The binder covers a mostly helical surface of Entamoeba peptidyl-tRNA hydrolase, where exposed valines and leucines lie among acidic and polar side chains, with the enzyme's N-terminus at one edge.

Target sequence: MEYKMVLCVRNDIPMSIGKKCSQCAHAAIGCFQKAMEISPECIIEWENQGAKKVVVKIEDVKEFEVMKQTYEELGILYYEVVDAGRTEINPGTITVLGVGPGPTVLIDVVTGDKHLL

Starting antibody Fv: VH: DVQLQESGPSLVKPSQTLSLTCSVTGDPSKIYVLSWIRKFPGNRLEYMGYVDYKGSTFYNPSLKSRISITRDTSKNQYYLDLNSVTTEDTATYYCANIILKYWGQGTLVTVSA VL: DIVLTQSPATLSVTPGNSVSLSCRASQSVDNLLHWYQQKSHESPRLLIKFASELISGIPSRFSGSGSGTDFTLSINSVETEDFGMYFCQQLAERPFTFGGGTKLEIK

Nothing here has been tested at the bench: the structures and all changes in binding are model predictions. Numbering is sequential along each chain, with binder residues marked VH or VL.

At the start, VH reaches from target Glu63 and Val66 across Leu74 and Val109 to Asp113. VL lies over target Val105 and Leu106 and extends to Met1 and Tyr3. Each mutant is compared with the parent, meaning the best design so far.

## Mutant 1: VH 52

With VH p.Asp52Asn in CDR-H2, predicted binding is stronger. The aspartate sits close to target Asp113, putting like charges together. Asparagine is similar in size but neutral, and it hydrogen bonds to the backbone of target Val109. Trading repulsion for a hydrogen bond probably explains the gain, and this mutant becomes the parent.

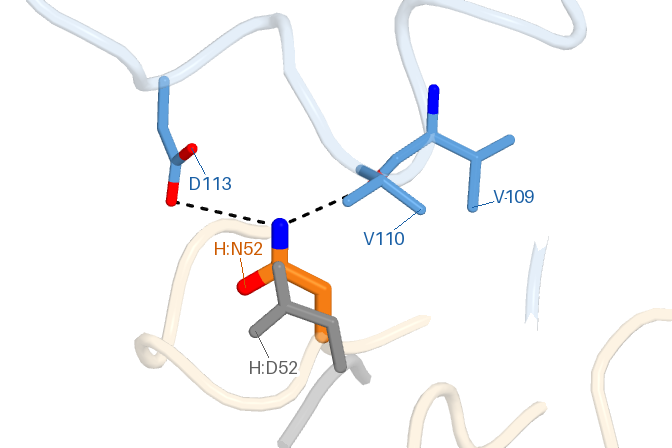
VH p.Asp52Asn near target Val109 and Asp113, with the old side chain gray, the new one orange and target residues blue. Each close-up shows one of several predicted models, with close polar atoms joined by dashes; the text goes by what most predictions agree on, which may be fewer bonds.

## Mutant 2: VH 50 and 53

The CDR-H2 pair VH p.Tyr50Asp and VH p.Tyr53Trp is predicted to bind far worse. Aspartate gives up the tyrosine's packing against target Val109, and the VH Asn52 backbone bond disappears too. Tryptophan still touches target Glu63 but loses Val66 and the hydrogen bonds to Glu63 and Lys114. New bonds from VH Tyr32 and VL Lys49 to the target backbone do not compensate.

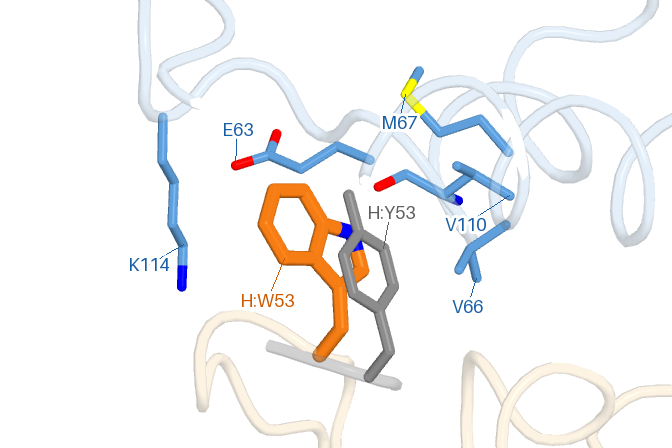
VH p.Tyr53Trp with target Glu63, Val66 and Lys114.

## Mutant 3: VH 98 and 99

Combining VH p.Ile98Ser and VH p.Ile99Phe in CDR-H3 is computed to be strongly unfavorable. In the parent, VH Ile98 rests on target Leu74 and Val109, and VH Ile99 on Glu73 and Leu74. Serine now hydrogen bonds to Glu73, while phenylalanine takes over Leu74 and Val109. The same target residues stay covered, so the contacts alone don't explain the loss; the isoleucines may simply fit more closely.

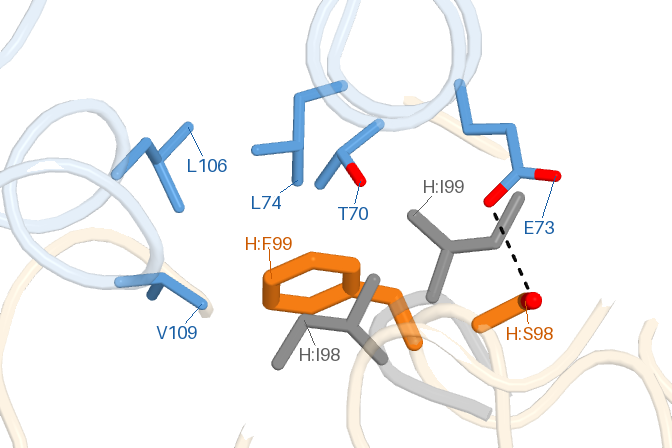
VH p.Ile98Ser and VH p.Ile99Phe beside target Glu73, Leu74 and Val109.

## Mutant 4: VH 50

VH p.Tyr50Asn makes predicted binding much weaker. Asparagine has no lasting contact where the ring lay against target Val109, and VH Asn52 again loses its bond to that residue's backbone. This single mutation suggests that the tyrosine both covers the valine and helps position its neighbor.

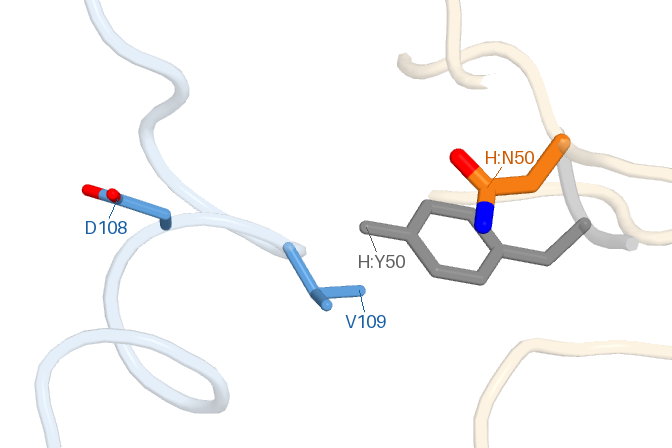
VH p.Tyr50Asn with target Asp108 and Val109.

## Mutant 5: VL 32

The CDR-L1 mutant VL p.Leu32Val is predicted to bind worse. Leucine spans target Met1, Pro103 and Leu106, whereas valine reaches only Met1. Valine is still hydrophobic but seems too short, and a new hydrogen bond from VH Asn97 to target Glu73 does not make up the difference.

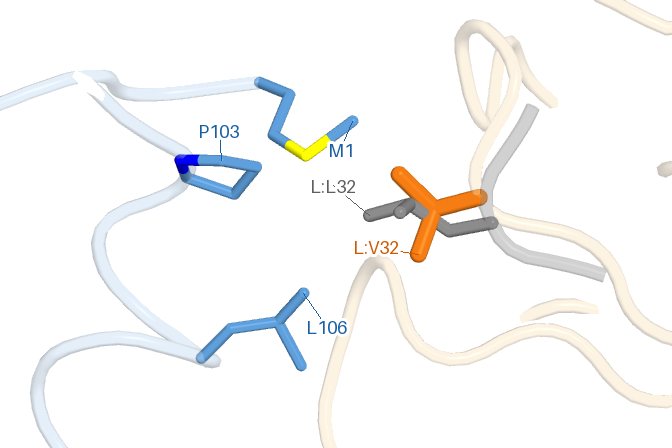
VL p.Leu32Val among target Met1, Pro103 and Leu106.

## Mutant 6: VH 50 and VL 92

With VH p.Tyr50Leu and VL p.Ala92Trp together, predicted binding is far weaker. In the parent, the tyrosine covers target Val109 and the CDR-L3 alanine only grazes Met1 and Val105. The mutant cannot be placed reliably on the target, so its contacts offer no explanation. Losing the tyrosine is a reasonable suspect, though the bulky tryptophan could also contribute.

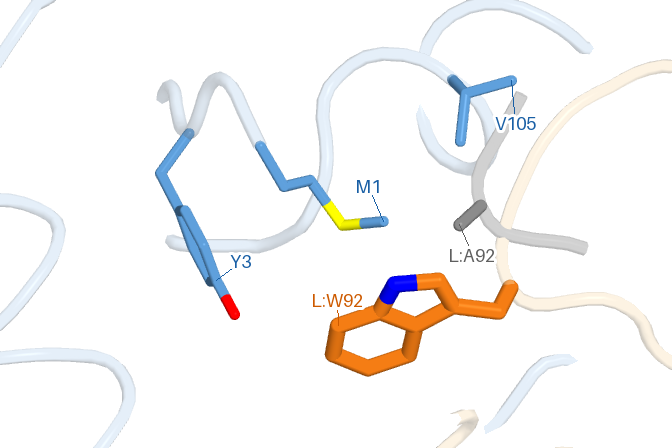
VL p.Ala92Trp with target Met1, Tyr3 and Val105.

## Mutant 7: VL 32 and 50

Pairing VL p.Leu32Phe with VL p.Phe50Leu is computed to be unfavorable. The new phenylalanine keeps target Pro103 and Leu106 but loses Met1, while the CDR-L2 leucine keeps Gly75 but loses Leu74. Elsewhere, VL Ala92 picks up target Met1, VL Phe96 shifts from Val105 to Leu106, and VH Tyr53 stops packing against Glu63. Either mutation could be responsible.

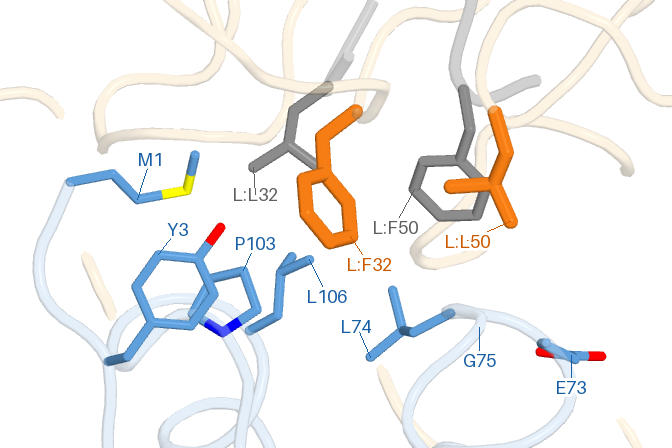
VL p.Leu32Phe and VL p.Phe50Leu with target Met1, Leu74, Gly75, Pro103 and Leu106.

## Mutant 8: VH 97

VH p.Asn97Lys in CDR-H3 is predicted to bind worse. Asparagine only brushes target Glu73, and lysine forms a salt bridge with it, but neighboring VH Ile98 comes off target Val109. Charged groups pay to shed water, so the bridge may be worth less than the lost packing.

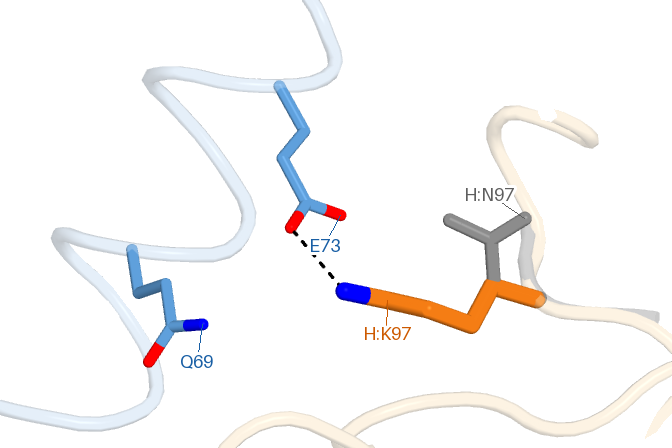
VH p.Asn97Lys near target Gln69 and Glu73.

## Mutant 9: VH 29 and VL 96

For VH p.Ser29Lys plus VL p.Phe96Met, predicted binding is weaker. The CDR-H1 serine has marginal contact with target Gln69, and lysine finds no stable partner. In CDR-L3, methionine hardly reaches target Val105, where the ring had packed. That is a plausible cost, though it isn't isolated. Added contacts from VH Asn97 to target Glu73 and VL Ala92 to Met1 don't rescue the pair.

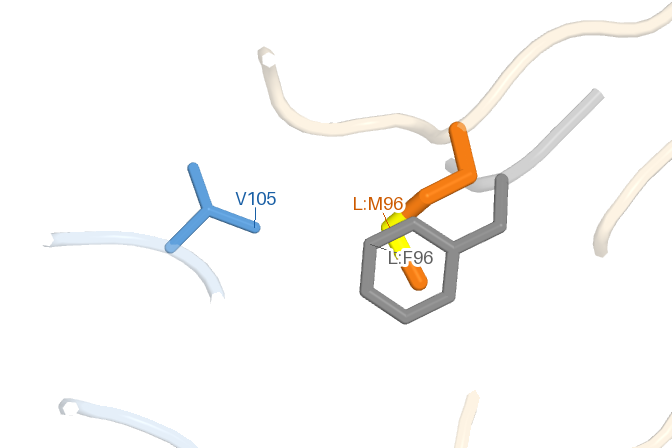
VL p.Phe96Met beside target Val105.

## Mutant 10: VH 54 and VL 50

Together, VH p.Lys54Tyr and VL p.Phe50Trp are computed to be favorable. Tyrosine replaces the lysine's salt bridge to target Glu63 with packing against Glu63 and Lys114. Tryptophan holds target Leu74 and exchanges Gly75 for Leu106. VH Tyr53 loses its hold on target Glu63 and Lys114, while VH Asn97 bonds to Glu73 and VL Ala92 meets Met1. Broader aromatic coverage may be the benefit, but neither mutation can be credited alone. Both enter the parent.

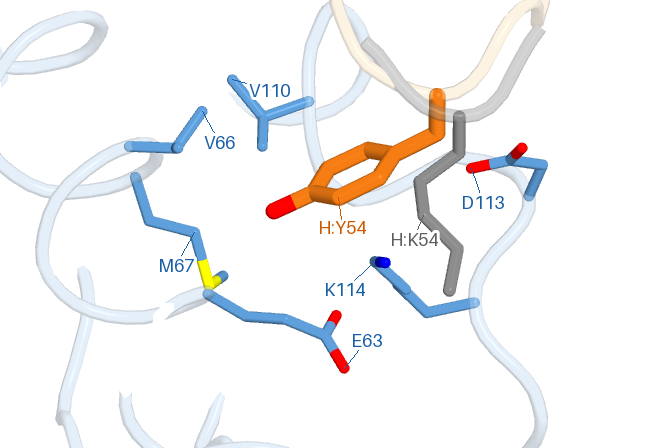
VH p.Lys54Tyr with target Glu63, Asp113 and Lys114.

## Mutant 11: VH 97 and VL 94

The mutant carrying VH p.Asn97Phe and VL p.Arg94Lys is predicted to bind worse. Phenylalanine cannot keep the asparagine's hydrogen bond to target Glu73 and settles on nothing else. Lysine lies against target Val105 as arginine does, and VH Ile99 gains contact with Leu74. The visible loss is on VH, although a cost from the lysine cannot be excluded.

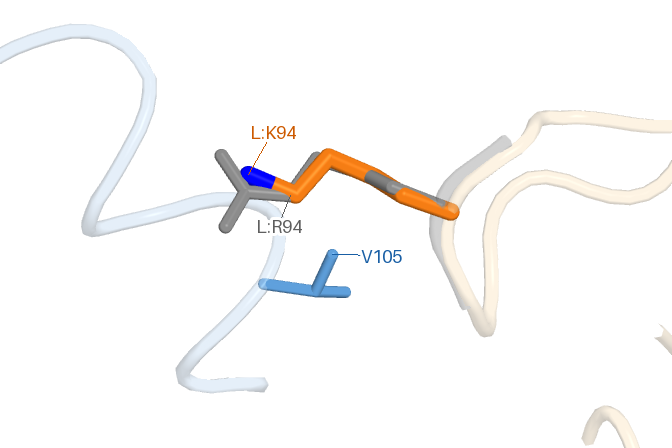
VL p.Arg94Lys next to target Val105.

## Mutant 12: VH 54 and VL 30

VH p.Tyr54Leu with VL p.Asp30Phe gives weaker predicted binding. Leucine only skims target Glu63 and Lys114, where tyrosine had packed. Phenylalanine retains target Met1 but lacks the aspartate's hydrogen bond to Tyr3. VH Tyr53 gains target Val110, and VL Ala92 loses Met1. Each mutation removes an interaction, so both may contribute.

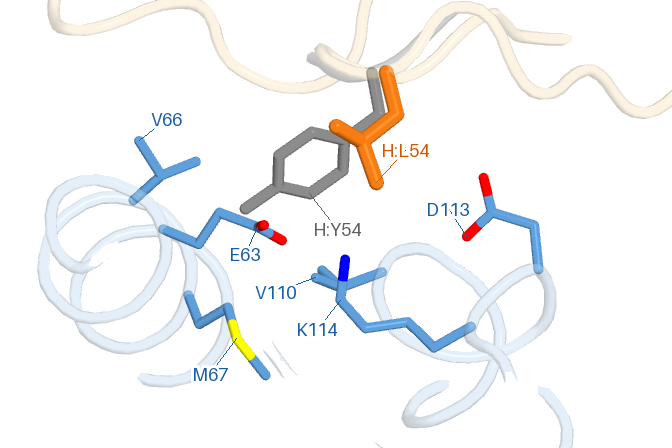
VH p.Tyr54Leu near target Glu63 and Lys114.

## Mutant 13: VH 56 and VL 32

The combination of VH p.Ser56Asn and VL p.Leu32Phe is computed to be unfavorable. Asparagine adds a hydrogen bond to the serine's contact with target Asp113, phenylalanine keeps the leucine's partners Met1, Pro103 and Leu106, and VH Ile99 gains target Leu74. These contacts don't account for the result. Both pairs containing VL Phe32 fare worse, which hints at a poor fit for the ring.

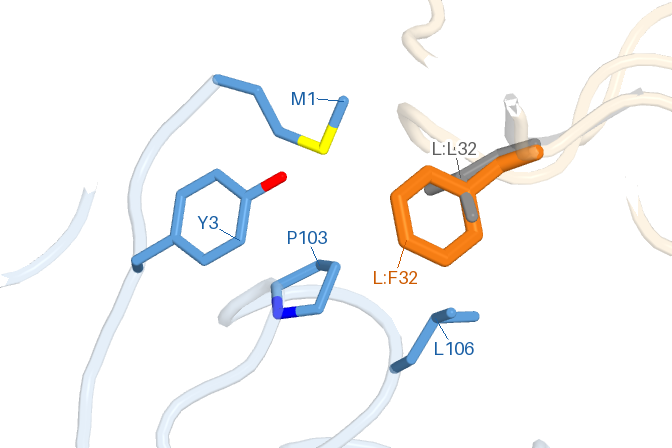
VL p.Leu32Phe among target Met1, Pro103 and Leu106.

## Mutant 14: VH 32 and VL 91

With VH p.Tyr32Thr and VL p.Leu91Tyr, the Fv is predicted to bind better. The CDR-H1 threonine preserves packing against target Val66 and Gln69 and adds a hydrogen bond to Thr70. The CDR-L3 tyrosine rests on target Leu106, which leucine scarcely reached.

Nearby, the VH Ser29 backbone bonds to target Gln69 and VH Tyr53 regains Glu63, while VH Tyr54 leaves Glu63 and VH Asn97 loses its bond to Glu73. A smaller residue on one chain and a larger one on the other may let the Fv seat more closely. Both are carried forward.

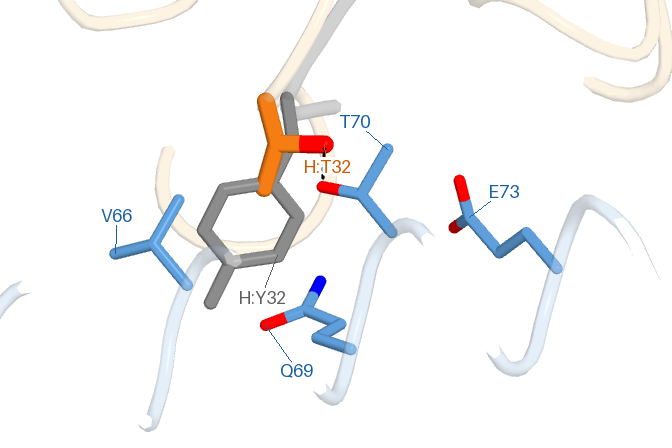
VH p.Tyr32Thr with target Val66, Gln69 and Thr70.

## Mutant 15: VL 92 and 96

After VL p.Ala92Ile and VL p.Phe96Ile, predicted binding is much weaker. VL Ile92 makes fuller contact with target Met1 than alanine does, but VL Ile96 loses Val105. Across the interface, VH Tyr53 leaves target Glu63 and Met67, VH Tyr54 takes up Glu63, and VL Trp50 gains Gly75. As in mutant 9, removing the ring is a plausible but unisolated cause.

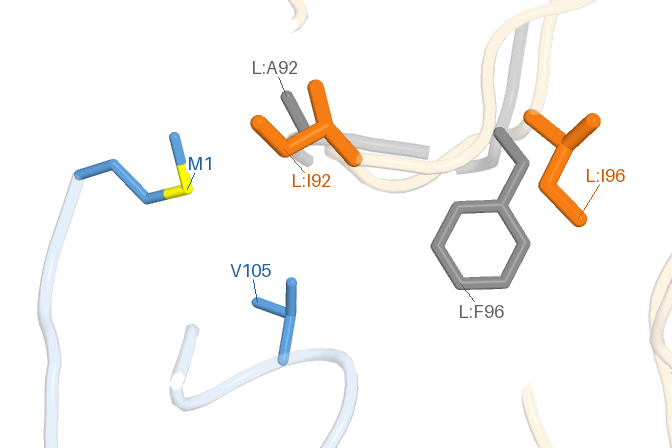
VL p.Ala92Ile and VL p.Phe96Ile with target Met1 and Val105.

## Mutant 16: VL 93

VL p.Glu93Gln leaves predicted binding essentially unchanged. Both side chains only graze target Val105, so the charge at this CDR-L3 position appears to matter little. The parent keeps its glutamate.

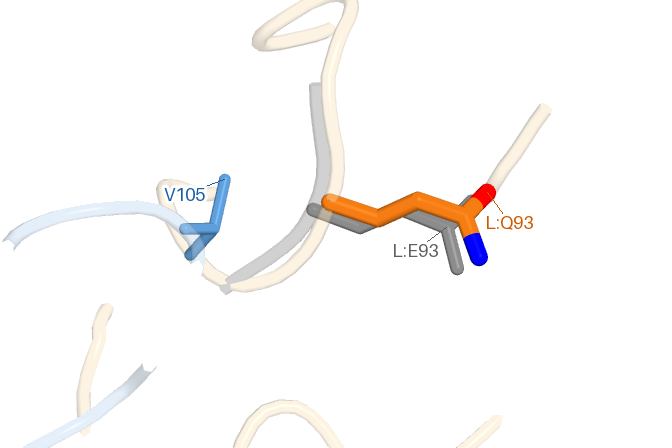
VL p.Glu93Gln near target Val105.

## What the predictions favor

The best design is mutant 14, which has a confidently modelled interface and is predicted to bind far better than the start. It carries p.Tyr32Thr, p.Asp52Asn and p.Lys54Tyr in VH, and p.Phe50Trp and p.Leu91Tyr in VL.

Final sequence: VH: DVQLQESGPSLVKPSQTLSLTCSVTGDPSKITVLSWIRKFPGNRLEYMGYVNYYGSTFYNPSLKSRISITRDTSKNQYYLDLNSVTTEDTATYYCANIILKYWGQGTLVTVSA VL: DIVLTQSPATLSVTPGNSVSLSCRASQSVDNLLHWYQQKSHESPRLLIKWASELISGIPSRFSGSGSGTDFTLSINSVETEDFGMYFCQQYAERPFTFGGGTKLEIK

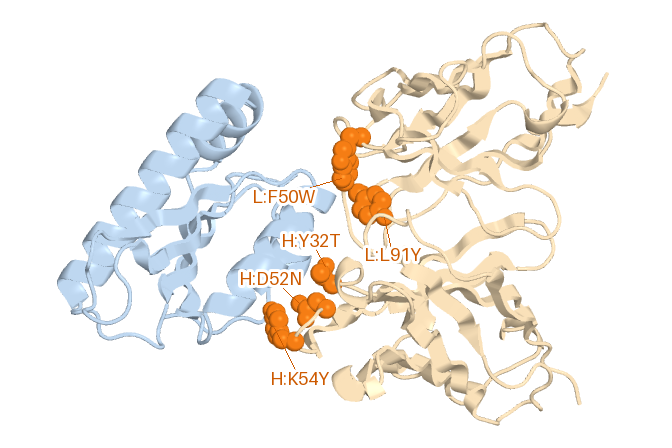
The final complex, with the target pale blue, the binder pale orange and side chains that differ from the start as orange spheres.

The predictions favor aromatic and branched side chains over the target's hydrophobic patch. VH Tyr50 and Val33 cover target Val109, VH Ile98 bridges Val109 and Leu74, and VL Trp50 also meets Leu74. VL Leu32 and Tyr91 cover target Leu106, with VL Phe96 on Val105. Single mutations support VH Tyr50 and VL Leu32; the rest are inferred from pairs or contacts.

Around that patch, they favor mostly neutral hydrogen-bonding residues: VH Asn52 and Tyr54 for the target backbone at Val109, Val110 and Asp113, VH Thr32 for Thr70, and VH Tyr53 for Glu63. VL Asp30 provides the bond to target Tyr3.

They argue against an acidic residue beside target Asp113, shortening VL Leu32, removing the rings at VH 50 or VL 96, and accepting a salt bridge to target Glu73 at the expense of hydrophobic packing.